Point mutations in a minibinder against a DUF3791 domain-containing protein

The target was a DUF3791 domain-containing protein from Bacillota.

Target sequence: MSEKTQIIFMQARIIRLAAKKWNTDIQKANELLNKYGLLELIEACFETFHTESDQAVFCDLEEILKSKGVDIVAALGE

Starting minibinder sequence: SEEKAKAFKQMLKLFKEFADKGNEDAEEFVLAFIIALQRGGSEEVKELVELFKSKFKSEEAKDIIALVDFLMKQ

Predicted starting complex, target first:
């Protein structure tokens, strides 16, 4: 499996975790993560992120959203 | 372009139905296809098709492959 495809699967797994954690659908989770550049961040930081658990990566990304002042519940309702 | 837009909309409908009936692996592959078609290139889509074929043998999976192949030719 190519590195580019591995990155795509990691992005997919993180979107699914986000949808579950945020109790929302996959489309809304994808849109929110993409809006704040977090899917691009997974690609840029893949060398580090792929050695961590998906849950640890998601927790890091959620902390980034919070540090940017994103109210996740409000953003998902839009 | 108009034909491609209709095929993409039908693909999203089949993806949703497939993910809803499938397990965690089915949902993951559906997302991977969406991301690859939006952000990746033809090589990533082709690799995903081969992996998908190896894992899923249902008629619904064959319909998904046919639509992905059609979109790749556009």
């Amino acid at each position: 499996m190519s590195e580019k495809t591995q990155i795509i699967f990691m992005q997919a797994r993180i979107i699914r975790l986000a949808a579950k954690k945020w109790n929302t659908d996959i489309q809304k989770a994808n849109e929110l993560l993409n809006k704040y550049g977090l899917l691009e961040l997974i690609e840029a930081c893949f060398e580090t992120f792929h050695t961590e658990s998906d849950q640890a990566v998601f927790c890091d990304l959620e902390e980034i959203l919070k540090s940017k002042g994103v109210d996740i519940v409000a953003a998902l309702g839009e | 372009s108009e034909e491609k837009a209709k095929a993409f909309k039908q693909m999203l409908k089949l993806f949703k139905e497939f993910a809803d009936k499938g397990n965690e692996d089915a949902e993951e592959f559906v997302l991977a296809f969406i991301i690859a078609l939006q952000r990746g290139g033809s090589e990533e889509v082709k690799e995903l098709v081969e992996l998908f074929k190896s894992k899923f043998k249902s008629e619904e999976a064959k319909d998904i492959i046919a639509l992905v192949d059609f979109l790749m030719k556009q």

All structures and mutational effects described here came from computation, and none was measured at the bench.

The first step introduced p.Glu47His into helix 3 of the binder, and predicted binding was weaker. Glu47 had rested against Met1 and Thr5 of the target and formed hydrogen bonds with Ser2, its backbone, and Thr5. The histidine variant could not be placed reliably, but its ring was probably a poor substitute for a carboxylate, which can accept hydrogen bonds from several directions. The starting sequence remained the working design.

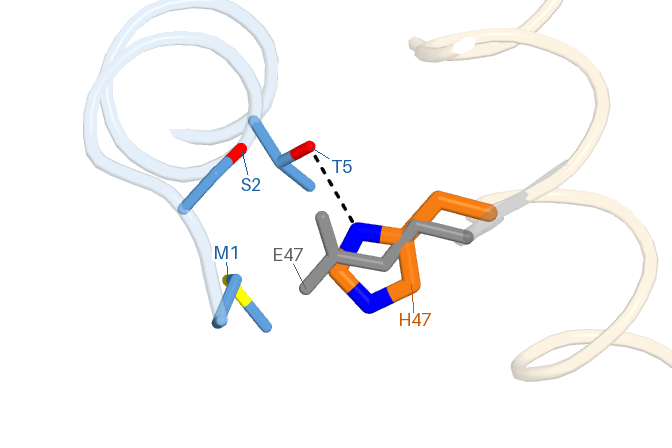
The p.Glu47His site, with the old side chain in gray, the new one in orange, and target residues Met1, Ser2 and Thr5 in blue. Throughout, dashed lines are the polar contacts of just the one model drawn; the text follows the consensus of the predictions, so the two can differ.

With p.Glu47Leu at the same position, predicted affinity decreased sharply. This complex was also too uncertain for new contacts to be assigned. A leucine side chain cannot form hydrogen bonds, so the likely cost was the polar network around the target's Ser2 and Thr5. Glutamate was retained.

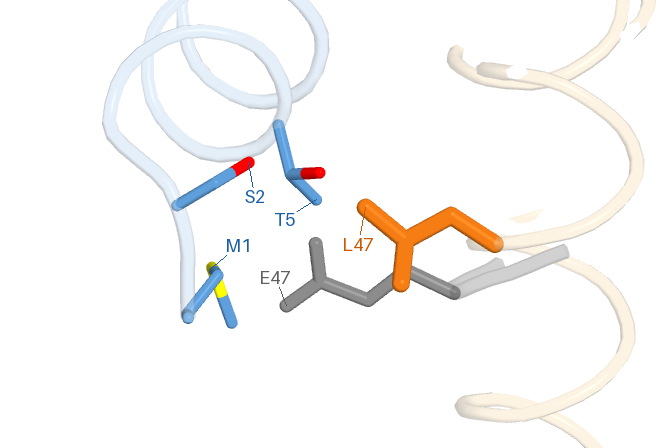
Binder mutation p.Glu47Leu beside target residues Met1, Ser2 and Thr5.

The next step, p.Glu44Ser in helix 3, left predicted binding about the same. Glu44 had lain against the target's Lys4 and Ile8, whereas the shorter serine formed a hydrogen bond with the target's Thr5. One interaction may have compensated for the other. The mutation was not carried forward.

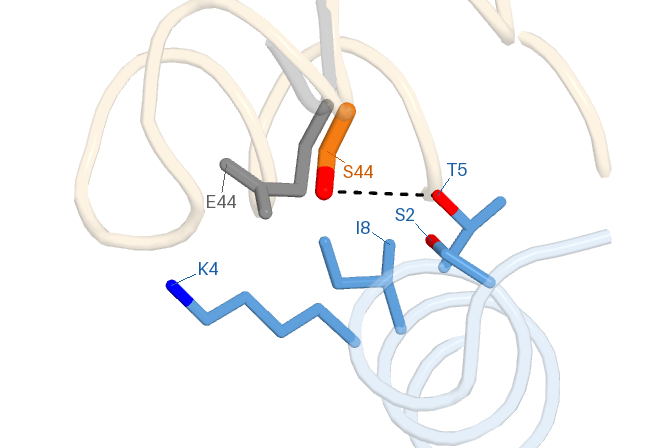
The p.Glu44Ser site with Ser2, Lys4, Thr5 and Ile8 of the target.

In helix 2, p.Arg39Asn made no appreciable difference to predicted affinity. Arg39 had formed a hydrogen bond with the target's Asn34, and the asparagine that replaced it found no lasting partner. That bond therefore seemed to contribute little in the starting design, which was kept.

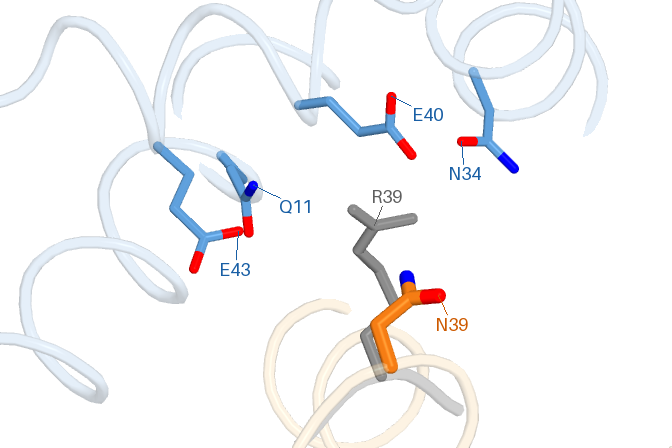
Binder mutation p.Arg39Asn with target residues Gln11, Asn34, Glu40 and Glu43.

The variant carrying p.Ala36Tyr, also in helix 2, was predicted to bind more weakly. Ala36 had only grazed the target's Ile8, and no dependable arrangement of the complex emerged with tyrosine. A lightly engaged alanine need not have an empty pocket beside it, and there may have been no room for an aromatic ring. Alanine stayed.

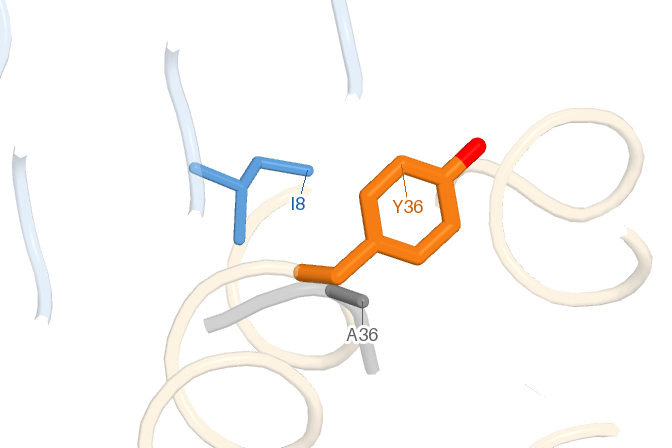
The p.Ala36Tyr site next to Ile8 of the target.

Predicted affinity decreased when p.Glu27Trp was introduced into helix 2. Glu27 had leaned against the target's Arg16 and Ile26. Because the tryptophan variant had no well-defined binding mode, it could only be inferred that a bulky, largely nonpolar ring was ill suited to the surroundings of the charged arginine. The mutation was discarded.

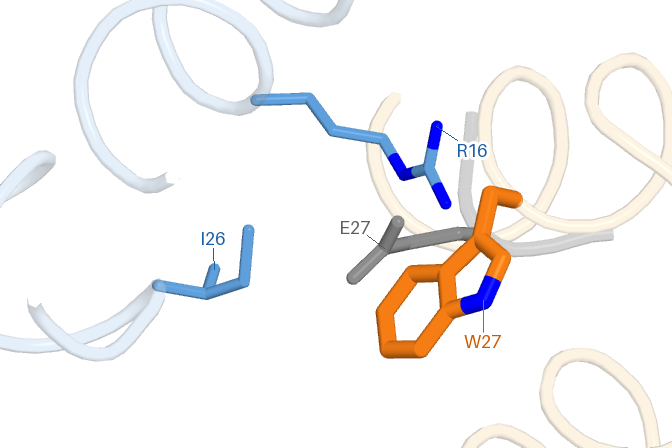
Binder mutation p.Glu27Trp beside target residues Arg16 and Ile26.

The mutation p.Glu44Leu gave weaker predicted binding. Leucine might have been expected to take over the glutamate's contacts with the target's Ile8 and the aliphatic stem of Lys4, but the complex could not be modelled with confidence. Since serine had been tolerated, the difficulty probably lay in adding a branched hydrophobic group more than in removing the charge. The working design was unchanged.

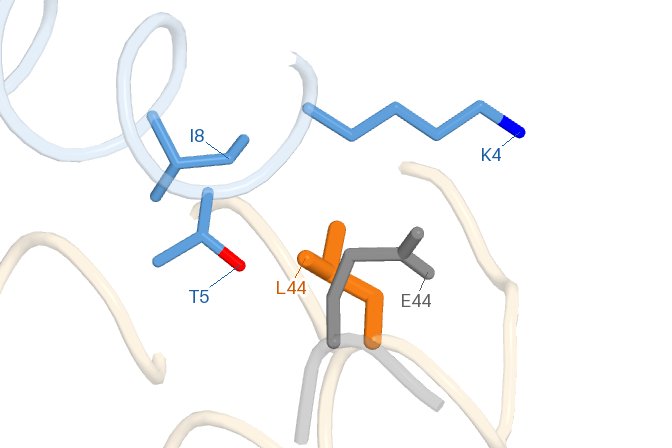
The p.Glu44Leu site with Lys4, Thr5 and Ile8 of the target.

The next step placed p.Phe15Glu in helix 1, and the binder was predicted to bind much more tightly. Phe15 had made no persistent contact with the target, whereas Glu15 lay against the target's Ile26. Other contacts shifted too: the binder's Leu12 met the target's Gln27, its Ala36 settled against Ile8, and its Gln38 formed a hydrogen bond with Asn30, while its Glu27 lost contact with Ile26. A glutamate touching an isoleucine seemed insufficient to explain so large a gain. More plausibly, replacing the bulky ring let helices 1 and 2 seat differently on the target. This variant became the working design.

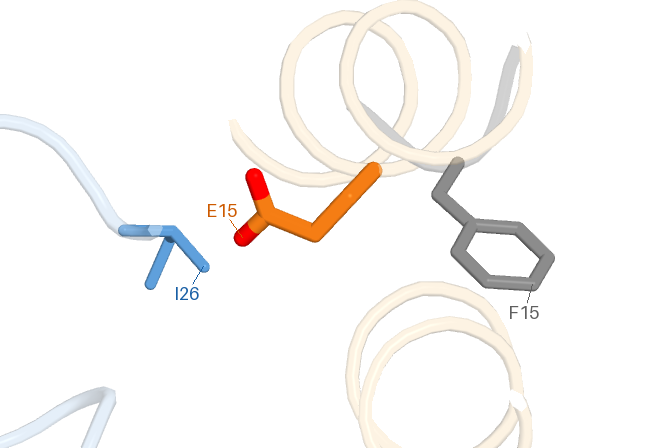
Binder mutation p.Phe15Glu near target residue Ile26, with the old binder superimposed on the new pose.

On this background, p.Glu27Ile made predicted binding much weaker. Glu27 had formed a salt bridge with the target's Arg16, and isoleucine still touched the arginine but could not pair with its charge. The recently acquired contacts of the binder's Leu12, Glu15 and Ala36 also disappeared. As with tryptophan, a nonpolar side chain appeared unwelcome here, perhaps because it disturbed the seating of the binder as a whole. Glu27 was retained.

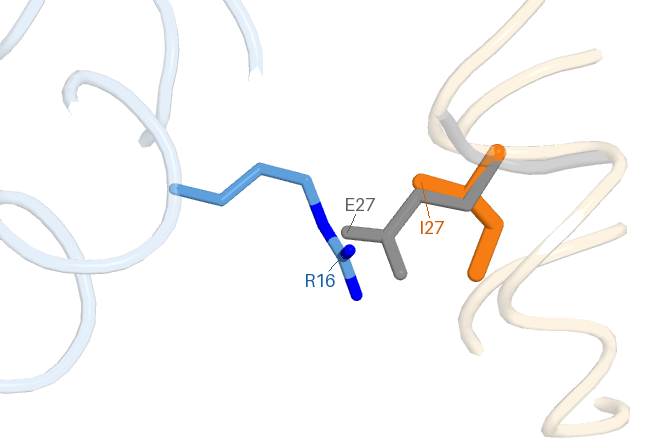
The p.Glu27Ile site beside Arg16 of the target.

The charge-conserving mutation p.Arg39Lys decreased predicted affinity. In the working design, Arg39 had formed a hydrogen bond with the target's Asn34 and rested against its Leu39. Lysine instead made a hydrogen bond with the target's Gln11 and a salt bridge with its Glu43, and the binder's Ala36 parted from Ile8. The new interactions looked favorable, so the contacts did not clearly explain the decline. Arginine was kept.

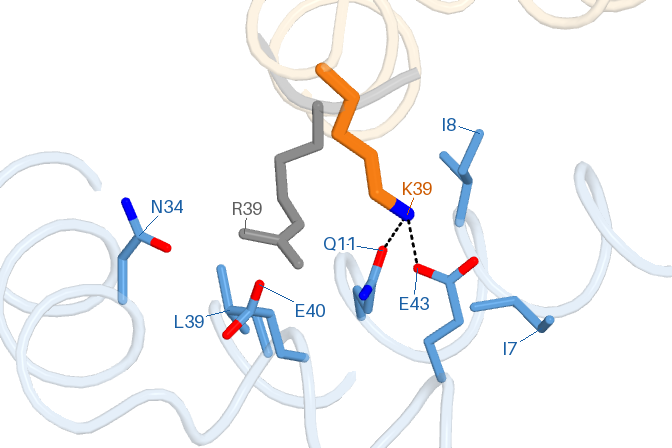
Binder mutation p.Arg39Lys among target residues including Gln11, Asn34, Leu39 and Glu43.

With p.Arg39Tyr, predicted binding was essentially unchanged. Tyrosine lay along the target's Asn34 and Leu39, the surface that arginine had used, and formed a hydrogen bond with its Asn30. Elsewhere, the binder's Glu27 lost its close packing with the target's Arg16. Together with the asparagine result, this suggested that position 39 did not need a positive charge. The mutation was not adopted.

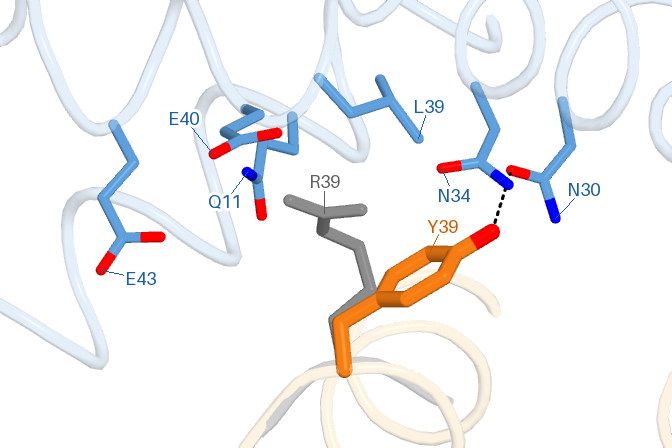
The p.Arg39Tyr site with target residues including Asn30, Asn34 and Leu39.

A large decrease in predicted affinity followed p.Glu28Pro. Glu28 had contacted the target's Phe9 and Arg13 and formed a salt bridge with Arg16, whereas proline only skimmed Phe9, Ala12 and Arg16. The binder's Asp25 took up a salt bridge with Arg16, but its Glu15 and Ala36 lost their contacts with Ile26 and Ile8. Proline lacks a backbone amide hydrogen, so it may have distorted helix 2 as well as removing a well-placed side chain. It was rejected.

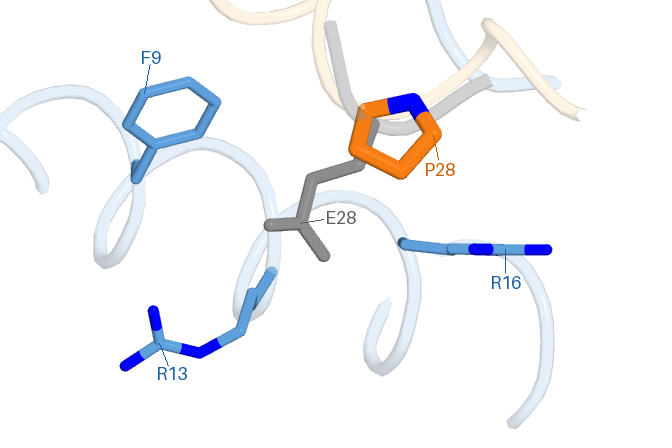
Binder mutation p.Glu28Pro with target residues Phe9, Arg13 and Arg16.

The charge reversal p.Glu47Lys produced a design that was predicted to bind more weakly. Lysine made only glancing contact with the target's Ser2, and the glutamate's hydrogen bonds were gone. The binder's Leu48 and Leu51 also drew away from the target's Thr5 and Met1, and its Ala36 from Ile8. A new hydrogen bond from binder Glu44 to Thr5 and a contact from binder Leu12 to Ile26 apparently did not compensate. Like histidine and leucine, lysine pointed to a need for the carboxylate, and Glu47 stayed.

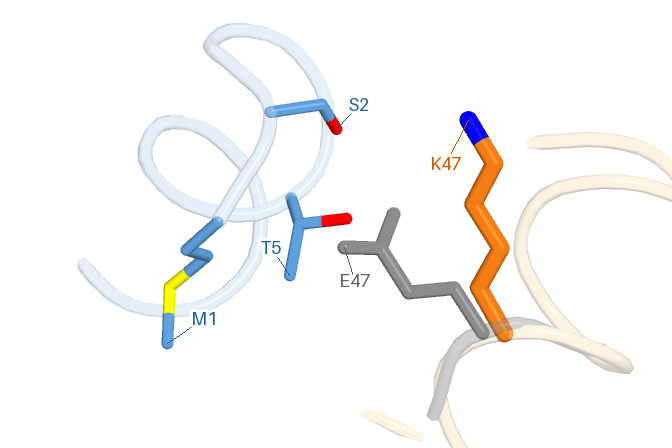
The p.Glu47Lys site beside Met1, Ser2 and Thr5 of the target.

In helix 1, p.Leu12Tyr increased predicted affinity. Leu12 had touched only Gln27 of the target. Tyrosine kept that contact, extended over Ile26 and formed a hydrogen bond with Asn30. The binder's Leu31 also gained contact with the target's Arg16, while its Ala36 lost contact with Ile8. A broad ring tipped with a hydroxyl probably suited this patch, where a hydrophobic side chain lay next to polar amides. The mutation joined p.Phe15Glu in the working design.

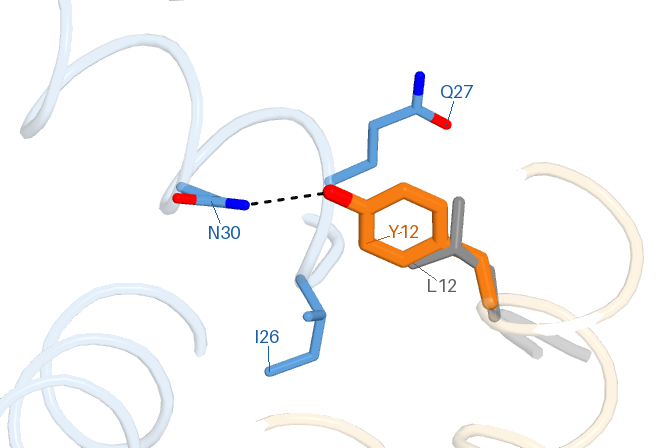
Binder mutation p.Leu12Tyr with target residues Ile26, Gln27 and Asn30.

When p.Glu44Ser was revisited on the new background, predicted affinity again held steady. Glu44 now had a salt bridge with the target's Lys4 in addition to lying against Lys4 and Ile8. Serine merely brushed these residues and Thr5, and the hydrogen bond from the binder's Arg39 to the target's Asn34 was lost. These interactions seemed dispensable, as polar contacts often are when water can replace them. The working design kept Glu44.

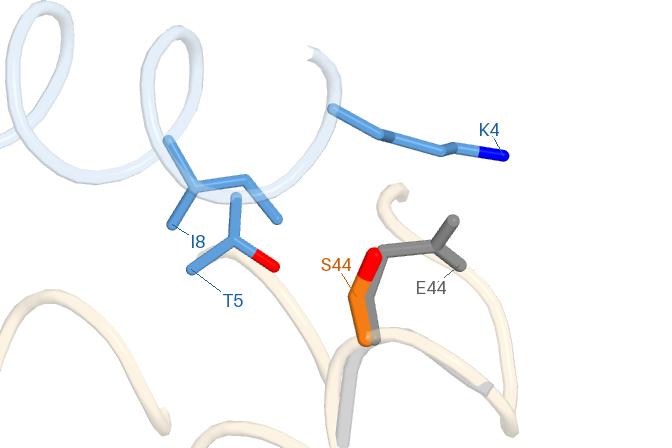
The p.Glu44Ser site with Lys4, Thr5 and Ile8 of the target.

Shortening a helix 2 side chain through p.Ile35Val had no clear effect on predicted binding. Ile35 had nestled among the target's Ile8, Gln11, Ala12 and Ile15, of which valine reached only Ile8 and Gln11. The binder's Ala36 regained contact with Ile8, which may have offset the loss. Isoleucine was retained.

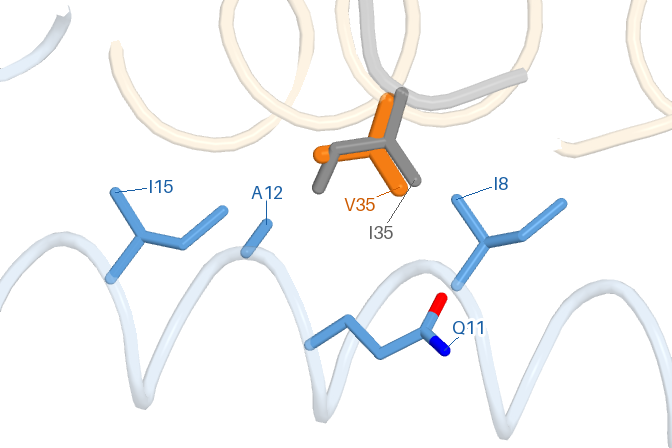
Binder mutation p.Ile35Val among target residues Ile8, Gln11, Ala12 and Ile15.

The p.Glu27Lys variant was predicted to bind about as tightly as the working design. Lysine gave up the salt bridge with the target's Arg16 and brought a like charge close to it, yet still lay against the arginine and made a backbone hydrogen bond with it. The binder's Glu15 left Ile26 for a salt bridge with Arg16, and its Glu28 shifted its packing from Phe9 to Arg16, while its Leu31 lost that contact. Neighboring acids thus appeared able to satisfy the arginine, which suggested that isoleucine and tryptophan had cost more than a negative charge. The mutation was not carried forward.

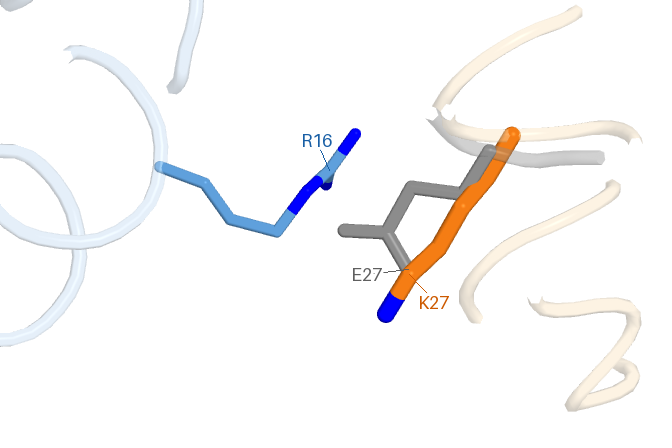
The p.Glu27Lys site beside Arg16 of the target.

Predicted affinity stayed level with p.Glu24Gln in helix 2. Although Glu24 had formed a salt bridge with the target's Arg16 in the starting design, it was by now at the very edge of contact, as was the glutamine. The binder's Leu31 lost its contact with Arg16 at no evident cost. The charge at position 24 seemed to matter little in this arrangement, and the working design stood.

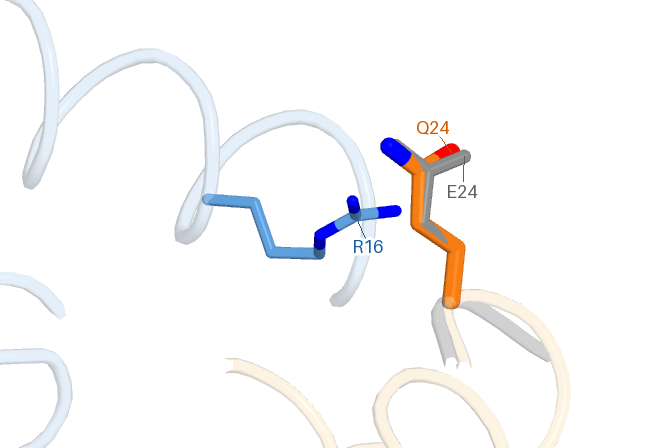
Binder mutation p.Glu24Gln near target residue Arg16.

The mutation p.Glu27Asp also left predicted binding about the same. Aspartate preserved the salt bridge with the target's Arg16 but lacked the longer glutamate's close packing against it. That packing appeared to add little, and the mutation was not adopted.

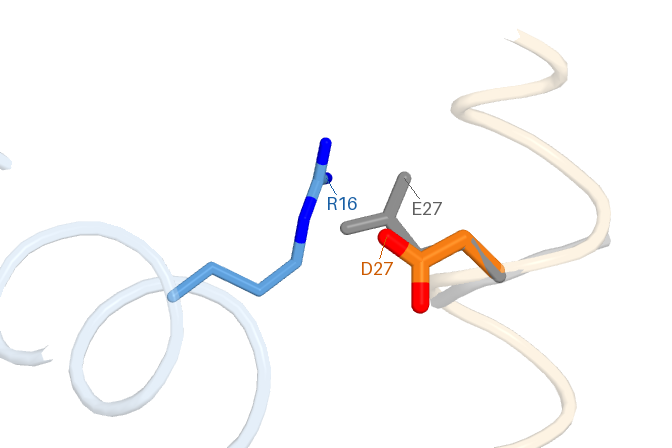
The p.Glu27Asp site with Arg16 of the target.

The best design overall carried p.Leu12Tyr and p.Phe15Glu. It was predicted to bind much more tightly than the starting design, and its interface was modelled with confidence.

Final minibinder sequence: SEEKAKAFKQMYKLEKEFADKGNEDAEEFVLAFIIALQRGGSEEVKELVELFKSKFKSEEAKDIIALVDFLMKQ

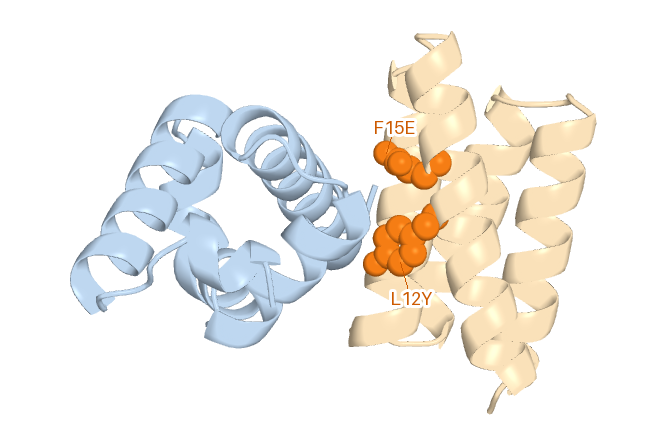
The whole final complex, with the target in pale blue, the binder in pale orange, and the side chains changed by p.Leu12Tyr and p.Phe15Glu as orange spheres.

Taken together, the predictions favored a binder that engaged this target with all three helices. In helix 1, they favored tyrosine at position 12, against the target's Ile26, Gln27 and Asn30, and glutamate over phenylalanine at position 15. In helix 2, they favored a charged side chain at position 27, beside the target's Arg16, where glutamate, aspartate and lysine performed alike with other acids nearby. Glu28 also paired with that arginine, though it was compared only with proline. In helix 3, they favored glutamate at position 47 as the hydrogen-bond partner of the target's Ser2 and Thr5. Between these sites, the binder's Phe29, Leu31, Ala32, Ile35 and Leu48 covered the nonpolar surface formed by the target's Ile8, Phe9, Ala12 and Ile15. Of this group only Ile35 was varied, and it tolerated valine.

The predictions also allowed glutamine at binder position 24, asparagine or tyrosine at 39, and serine at 44. They disfavored histidine, lysine and especially leucine at 47, large hydrophobic side chains at 27, proline at 28, tyrosine at 36, lysine at 39 and leucine at 44.